# Reshaping a nanobody against mitochondrial ATP synthase subunit s

The target was mitochondrial ATP synthase subunit s from the insect group Polyneoptera, possibly just one domain of the protein. Its site was mostly helical, with an aromatic, hydrophobic stretch next to a patch of charged side chains.

Target sequence: MNIPRITYYSRRHFWAWLNIVWNRVDNDRIQEVGPDLACAEWLMRNGALVKWAGKADYLKDYDSLKEGEGKGGYYIEEIDATEASIMHVGFPHFHGCKHIKKIKLQRCSNVEDKALKSLEILKNSLQHLQVISCGNVTDKGVKSLTTLVNLETLLLYDLPEVKCCKDCALILQESLPKCQVDYRVTEHPHKRYHSTADCPQDTPEKKTNIRE

Starting nanobody: QVQLQESGGGLVQAGGSLRLSCAASGGFFSLLGMGWFRQAPGKEREFVAASSASGGSTYYADSVRGRFTISRDNAKNTVYLEMNSLKPEDTAVYYCAAGPPNSLFVPPPRDYVFWGQGTQVTVSS

Predicted starting complex, target first:
């Protein structure tokens, strides 16, 4: 029997593995309780808040999930993933969730381009998306949102690894002509400088009328 | 791999107190949320108490709130359950478990990936 040696290098790999464990899809659980309840369990395990269709408030504990077990009619409608540890490995939980209309991704350090691309699973229902202060999202991830044909609003703000925000906003607006795309540039004194030679059109584009 | 070992169980009269300890080995204790669960014969395992990885958030089942206290000592890689005002219905095997570090809520048992062997607590009337 080999006992793992605990070093700085081993600790980083173990922590990465634990994040995958908390995020991985459990097909047996999906079969047992259905896609919406299994998805809600994954989201809340990772620090996100979930609201059922037809309810006014976000769920306050796991006991609220138990009320949905064995019953139909509990569908996720809104997700607030502020500071949640969700990652792309978990996004396949969205398969079979047909009522998710609104997602807020704010300060989600484990959300990156693969995670944003995976939102295409929700293309038939997602109407409102906010991606705020997600430090690992790049131009590629933002451009992958063009598949979300039912989006009504899209807020993009404080995305330091997006280099060509004007190009991204134009591509999104062209692909999603009915969507109100609001790409806000940080007006903070500490300037994020992202103009490069490979993006000559790096000019802030502002939109108004963003509803929460 | 994390290994968990409970201790401190035993026989106690109703109204009495016990302190359970759960020692963790494997060197990752400060990255883990810790929980106590219990299972009486013929019943489903039920949640008792949980602590976030930092110890800043604690959670209790309604049946034990005010009577039980969870705490942790990250320097000793140990989580504790102080059980006061014990009742015969508290009789069960108590399990220590390790799971998500940053849960805003009490995780269900399946979210815990490391489990101890359990310690018997018996409360006589």
């Amino acid at each position: 029997m080999n006992i793992p040696r605990i070093t700085y290098y081993s600790r980083r790999h173990f922590w990465a593995w634990l994040n995958i464990v908390w995020n991985r899809v459990d097909n047996d659980r999906i079969q047992e309780v259905g896609p919406d309840l299994a998805c809600a369990e994954w989201l809340m395990r990772n620090g996100a808040l979930v609201k059922w269709a037809g309810k006014a408030d976000y769920l306050k504990d796991y006991d609220s999930l138990k009320e949905g077990e064995g019953k139909g009619g509990y569908y996720i409608e809104e997700i607030d993933a502020t500071e949640a540890s969700i990652m792309h490995v978990g996004f396949p939980h969205f398969h079979g969730c047909k009522h998710i209309k609104k997602i807020k991704l704010q300060r989600c350090s484990n959300v990156e381009d693969k995670a944003l691309k995976s939102l295409e699973i929700l293309k038939n229902s997602l109407q409102h998306l906010q991606v705020i202060s997600c430090g690992n999202v790049t131009d590629k991830g933002v451009k992958s949102l063009t598949t979300l044909v039912n989006l009504e609003t899209l807020l993009l703000y404080d995305l330091p690894e997006v280099k060509c925000c004007k190009d991204c906003a134009l591509i999104l607006q062209e692909s999603l002509p009915k969507c109100q795309v609001d790409y806000r540039v940080t007006e903070h004194p500490h300037k994020r400088y992202h103009s490069t030679a490979d993006c000559p059109q790096d000019t802030p584009e502002k939109k108004t009328n963003i509803r929460e | 791999q994390v290994q968990l070992q409970e201790s401190g169980g035993g026989l106690v009269q109703a109204g009495g107190s016990l302190r359970l300890s759960c020692a963790a080995s494997g060197g990752f204790f400060s990255l883990l949320g810790m929980g106590w669960f219990r299972q009486a014969p013929g019943k489903e395992r039920e949640f008792v108490a949980a602590s976030s990885a930092s110890g800043g958030s604690t959670y209790y089942a309604d049946s034990v709130r005010g009577r039980f206290t969870i705490s942790r000592d990250n320097a000793k890689n140990t989580v504790y359950l102080e059980m006061n005002s014990l009742k015969p219905e508290d009789t069960a095997v108590y399990y220590c478990a390790a799971g998500p570090p940053n849960s805003l809520f009490v995780p269900p048992p399946r979210d815990y990936v490391f489990w101890g062997q359990g310690t018997q607590v018996t409360v006589s009337s």

Residues are numbered sequentially along each chain, not by an antibody scheme. Every structure and binding outcome here was estimated by computation, and none was measured.

The nanobody's CDR1 loop lay against the target's Arg11, Phe14 and Trp15, while CDR3 reached from Phe14 and Trp22 across Arg45 to Tyr62. Each round made one or two swaps in the parent sequence, meaning the best binder so far, and was judged against it.

## CDR3 and the target's helices

Round 1 made Pro100Val/Arg110Trp. Pro100 had packed on the target's Trp22 and Arg45, while Arg110 formed a salt bridge with Glu41 and sat near the like charges of Arg29 and Arg45. The result was a large predicted loss. The variant could not be placed reliably on the target, so its contacts were unknown. Removing a rigid ring or a salt bridge could each have been responsible.

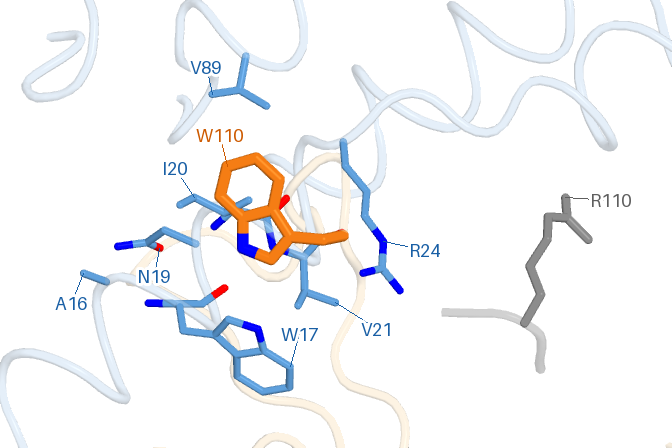
Arg110Trp, with the variant laid onto the earlier design's pose, near target residues including Trp17, Ile20, Val21 and Arg24 (old side chain gray, new one orange, target residues blue). Throughout, dashed lines are the polar contacts of just the one model drawn; only those that persist from model to model count as bonds in the text.

Round 2 combined Pro100Ala/Asn102Ser, replacing the same proline and an asparagine that only grazed the target's Gly47. Binding was predicted to weaken sharply. Again no dependable pose emerged. The two rounds shared the loss of Pro100, which suggested, without proving, that its ring helped shape CDR3.

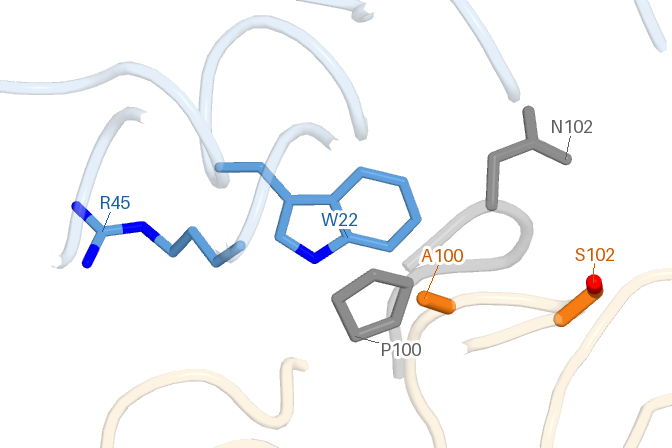
Pro100Ala/Asn102Ser with the target's Trp22 and Arg45.

In round 3, Phe114Glu replaced a ring resting on the target's Phe14 and Leu18. This swap was predicted to weaken binding. Its pose was too uncertain to inspect, but a carboxylate is costly to strip of water and probably suited these hydrophobic neighbors poorly.

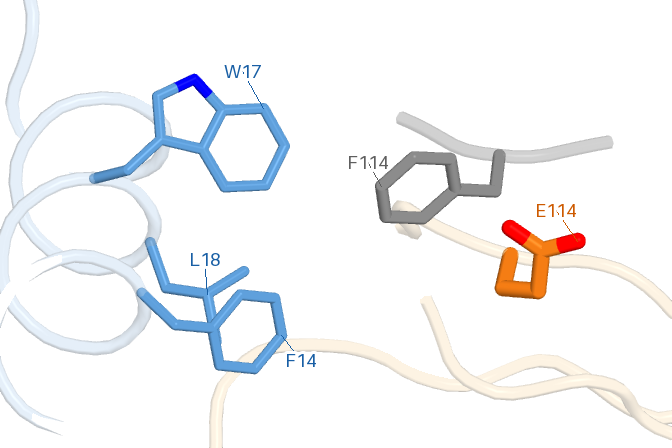
Phe114Glu with the target's Phe14, Trp17 and Leu18.

Round 4 introduced Pro108Arg, where the proline had packed on the target's Tyr62. A predicted gain followed, and the variant became the parent sequence. Arg108 formed a salt bridge with the target's Glu41, despite lying near Arg29 and Arg45. The binder's Arg110 gave up its own bridge to Glu41 and no longer crowded Arg45. Position 108 was probably the better place from which to reach that acid.

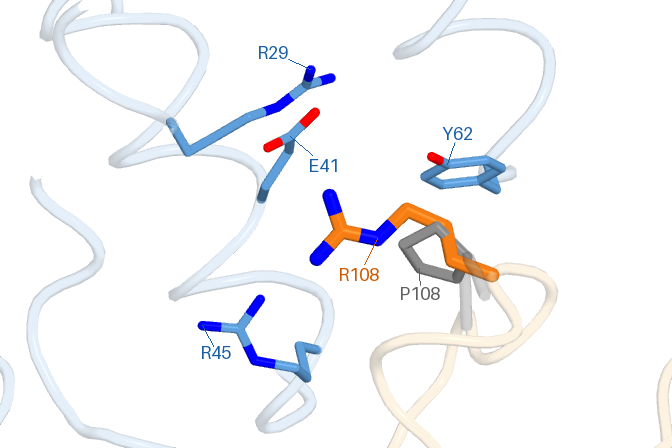
Pro108Arg with the target's Arg29, Glu41, Arg45 and Tyr62.

## CDR1, CDR2 and the flanks of CDR3

Round 5 paired Leu31Trp/Val113Pro. Leu31 had touched the target's Trp15, and Val113 had nestled against Trp17, Leu18 and Trp22. Together they gave a predicted loss. Trp31 added contact with the target's Arg11, while Pro113 kept Trp17 and Leu18 but lost Trp22. That missing contact, proline's backbone constraint or tryptophan's bulk might explain the result.

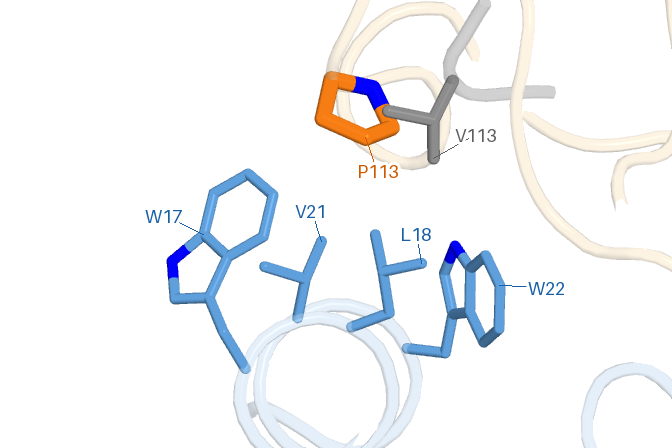
Val113Pro with the target's Trp17, Leu18, Val21 and Trp22.

Round 6 made Ser54Lys in CDR2, at a serine with no consistent target contact. Predicted binding was essentially unchanged, and the swap was not kept. The lysine found no steady partner either. A few contacts shifted elsewhere, but the position itself seemed to lie outside the interface.

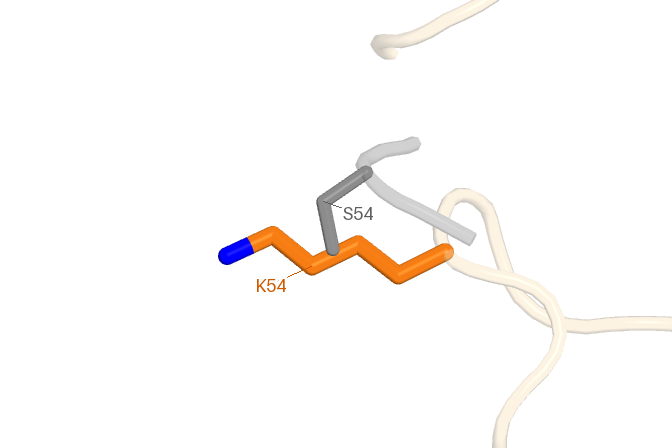
Ser54Lys, with no target residue close enough to be drawn.

Round 7 brought Leu31Gly/Pro107Gly. The leucine had packed on the target's Trp15, and the proline had no regular partner. The pair was predicted to strengthen binding and was carried forward. Gly31 only brushed Trp15 and Gly107 only brushed Tyr62, but the binder's Leu104 gained a backbone-to-backbone hydrogen bond with the target's Tyr62. Glycine's flexibility may have let the loops settle better, although neither swap was tested alone.

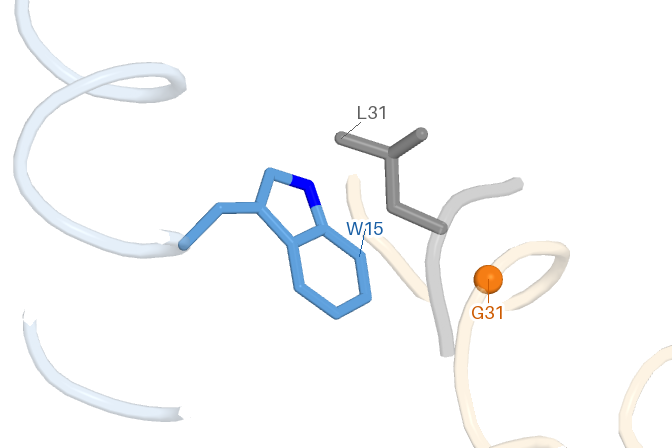
Leu31Gly with the target's Trp15.

Round 8 tried Pro100Ala/Asp111Glu. Pro100 had contacted the target's Trp22 and Arg45. Asp111 had packed and formed a salt bridge with Arg45, and its backbone hydrogen-bonded to Trp22. The predicted loss was large. Ala100 retained only Trp22, while Glu111 kept both Arg45 interactions without the backbone bond. Because the salt bridge survived, the missing proline was a plausible cause, though not an isolated one.

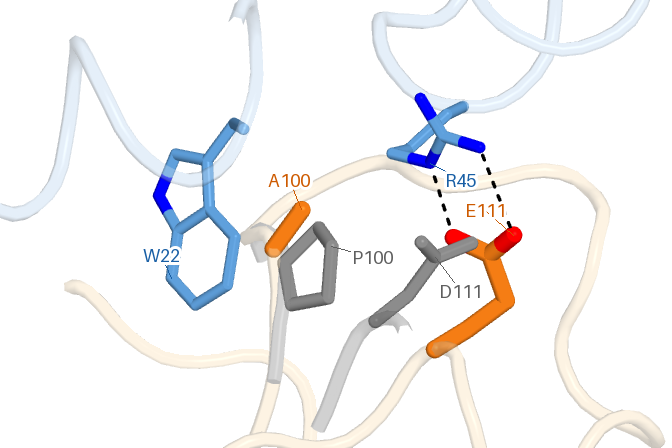
Asp111Glu/Pro100Ala with the target's Trp22 and Arg45.

Round 9 made Gly33Ile/Asp111Glu, changing the same aspartate and a CDR1 glycine that had no lasting target contact. This combination was predicted to strengthen binding and became the parent sequence. Glu111 again held the target's Arg45, and Ile33 stayed clear of the target. Nearby, the binder's Val2 and Leu32 gained packing on the target's Phe14, and its Phe28 traded Trp15 for Ser10. Ile33 may have repositioned CDR1 indirectly, but the credit could not be divided. Since Glu111 appeared in both this gain and the previous loss, its companion swap evidently mattered.

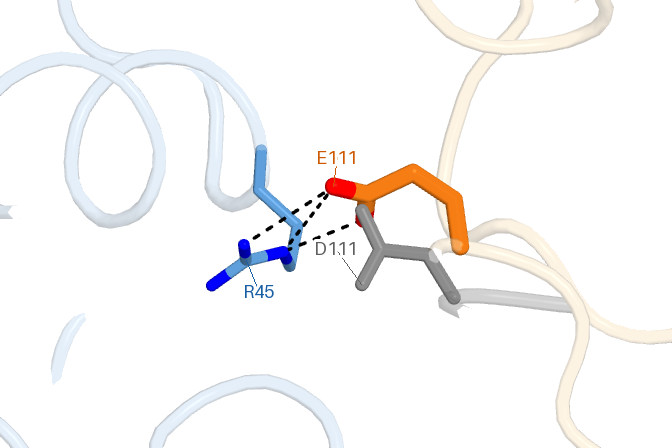
Asp111Glu with the target's Arg45.

## CDR3 around the target's Trp22, Arg45 and Tyr62

Round 10 tested Pro100Gln alone. By then the proline made only glancing contact with the target's Trp22. The swap was predicted to weaken binding. Gln100 packed on Trp22 and hydrogen-bonded to the target's Asn46 and Ser85, but the binder lost the backbone bond from Gly99 to Trp22 and the packing of Pro101 on Arg45. Proline's value probably lay in positioning its neighbors, which the added contacts did not replace.

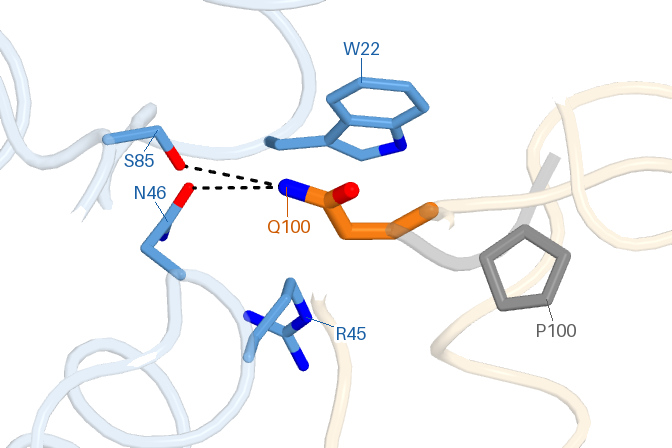
Pro100Gln with the target's Trp22, Arg45, Asn46 and Ser85.

Round 11 made Arg108Pro, restoring the starting residue. The arginine had bridged to the target's Glu41 near Arg29, and both packed on and hydrogen-bonded to Tyr62. A large predicted loss resulted. Proline kept only the Tyr62 packing, and the pose shifted, separating the binder's Phe28 from Ser10, Leu32 from Phe14 and Gly99 from Trp22. Together with round 4, this suggested that Arg108's polar contacts anchored the loop.

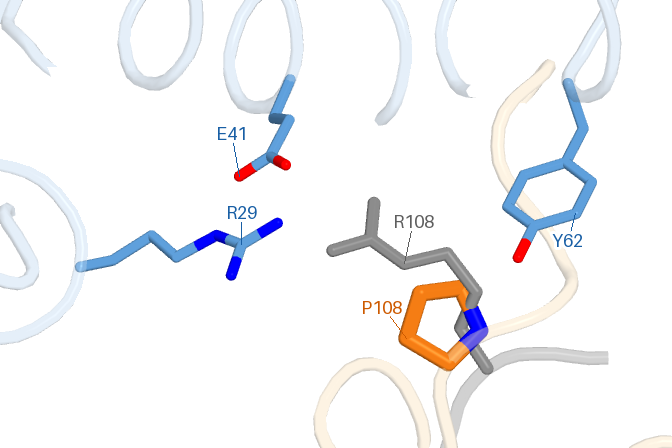
Arg108Pro with the target's Arg29, Glu41 and Tyr62.

In round 12, Phe105Tyr added a hydroxyl to a ring lodged among the target's Met44, Arg45, Tyr62 and Leu65. Predicted binding fell steeply. Tyr105 kept Tyr62 and Leu65 but lost Met44 and Arg45, and the same three distant contacts broke as in round 11. The pocket probably lacked room, or a polar partner, for the hydroxyl.

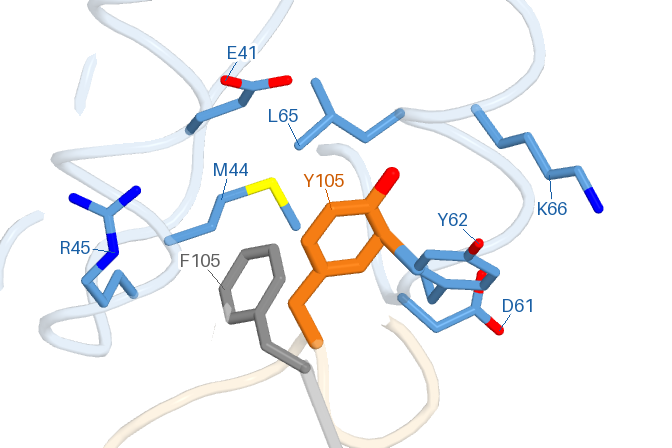
Phe105Tyr with target residues including Met44, Arg45, Tyr62 and Leu65.

Round 13 combined Gly31Asp/Pro100Arg, at residues that lightly touched the target's Trp15 and Trp22, respectively. The pair was predicted to weaken binding greatly. Asp31 packed on Trp15 and formed a salt bridge with the target's Arg11, while Arg100 packed on Trp22 and hydrogen-bonded to Ser85 and the Arg45 backbone. However, the binder's Gly99 and Pro101 lost the same contacts as in round 10, and Leu32 left Trp15. Disturbed loop geometry may have outweighed the new bonds, and Asp31's own effect remained unknown.

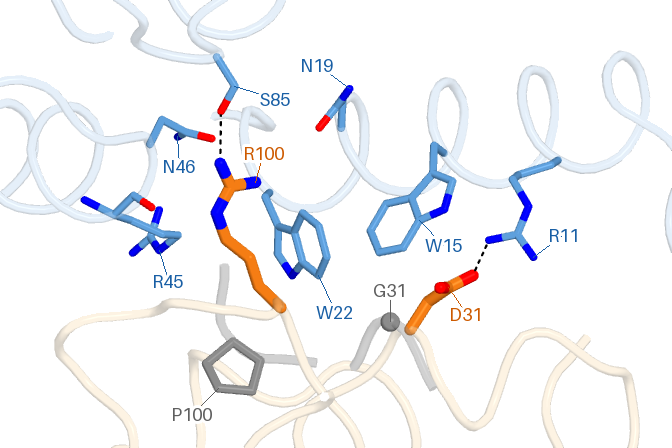
Pro100Arg/Gly31Asp with target residues including Arg11, Trp15, Trp22, Arg45 and Ser85.

Round 14 made Pro101Phe/Phe105Gln. Pro101 had packed on the target's Trp22 and Arg45, and Phe105 had filled the pocket by Met44 and Tyr62. This brought a heavy predicted loss. No trustworthy pose was found. A polar glutamine would probably suit that pocket poorly, consistent with the tyrosine result, but replacing the proline could also have distorted the loop.

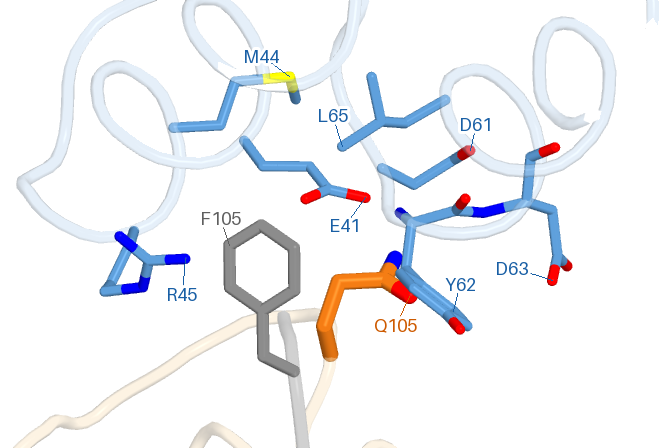
Phe105Gln, with the variant laid onto the earlier design's pose, near target residues including Met44, Arg45, Tyr62 and Leu65.

## CDR1 packing and polar side chains in CDR3

Round 15 paired Leu32Phe/Asn102Ala. Leu32 had packed on the target's Phe14 and Trp15, and Asn102 had hydrogen-bonded to the backbone of Met44 and Arg45. Binding was predicted to be much weaker. The variant's position on the target was unresolved. Alanine's side chain cannot make those bonds, and phenylalanine may have crowded the target's rings, so either swap could have contributed.

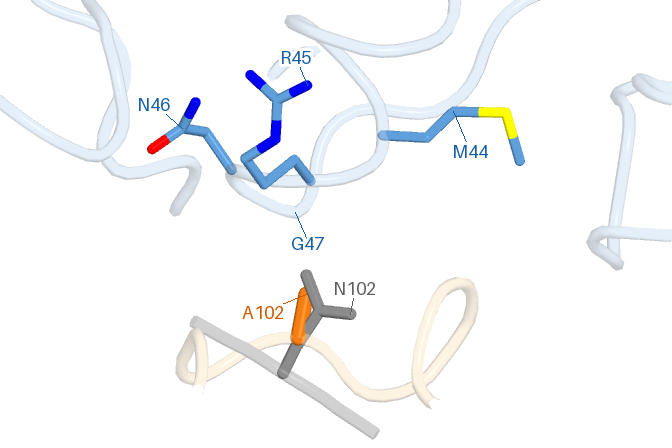
Asn102Ala with the target's Met44, Arg45, Asn46 and Gly47.

Round 16 made Arg110Gln. In this parent sequence, the arginine formed a salt bridge with the target's Asp26 and packed against the like-charged Arg29. The outcome was a large predicted loss. Gln110 held no steady target contact, and the binder's Phe28, Leu32 and Gly99 lost the same contacts as in round 11. The salt bridge and packing were apparently worth more than relief from the nearby positive charge.

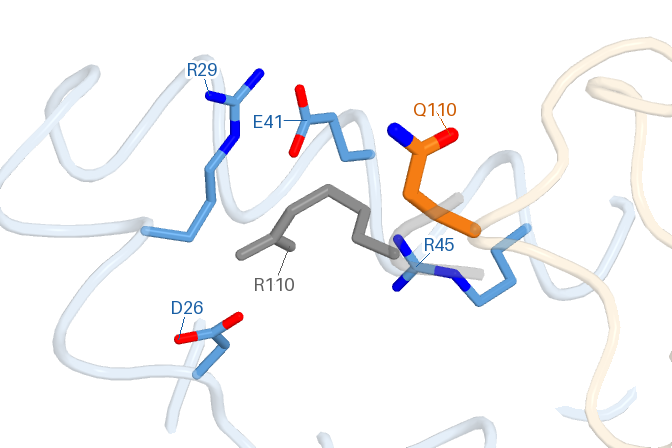
Arg110Gln with the target's Asp26, Arg29, Glu41 and Arg45.

## What this target wants from a binder

The best design came from round 9 and carried Leu31Gly/Gly33Ile/Pro107Gly/Pro108Arg/Asp111Glu. It was predicted to bind far more strongly than the starting nanobody, with moderate confidence in the modelled interface.

Final nanobody: QVQLQESGGGLVQAGGSLRLSCAASGGFFSGLIMGWFRQAPGKEREFVAASSASGGSTYYADSVRGRFTISRDNAKNTVYLEMNSLKPEDTAVYYCAAGPPNSLFVGRPREYVFWGQGTQVTVSS

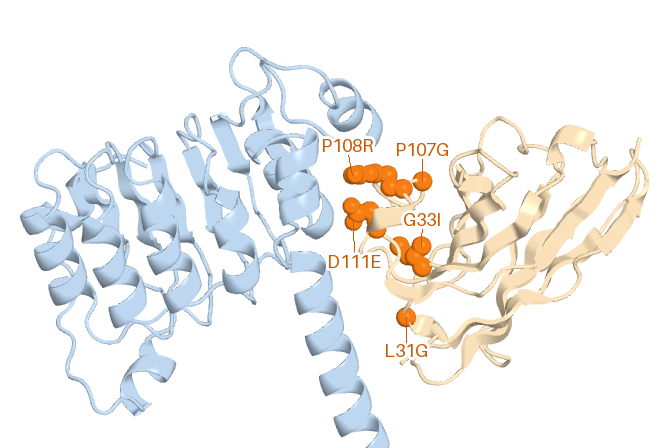
The whole final complex, with the target pale blue, the binder pale orange and side chains that differ from the start as orange spheres.

The predictions favored hydrophobic side chains along the target's aromatic stretch. The binder's Val2, Phe28, Leu32 and Phe114 gathered around the target's Phe14, and Val113 covered Trp17, Leu18 and Val21. Binder position 105 called for a nonpolar ring, phenylalanine, among the target's Met44, Arg45, Tyr62 and Leu65.

At the charged patch, they favored matched partners: binder Arg108 for target Glu41, Arg110 for Asp26, and an acid at 111 for Arg45. Pro100 appeared to shape CDR3 so that Gly99 and Pro101 met the target, while Asn102 bonded to the target's backbone. Glycines at 31 and 107 and isoleucine at 33 were favored only as parts of pairs.

The predictions argued against replacing Pro100, putting an acid at 114, adding a hydroxyl at 105 or giving up either arginine. New hydrogen bonds or salt bridges did not pay when the surrounding loops lost their fit.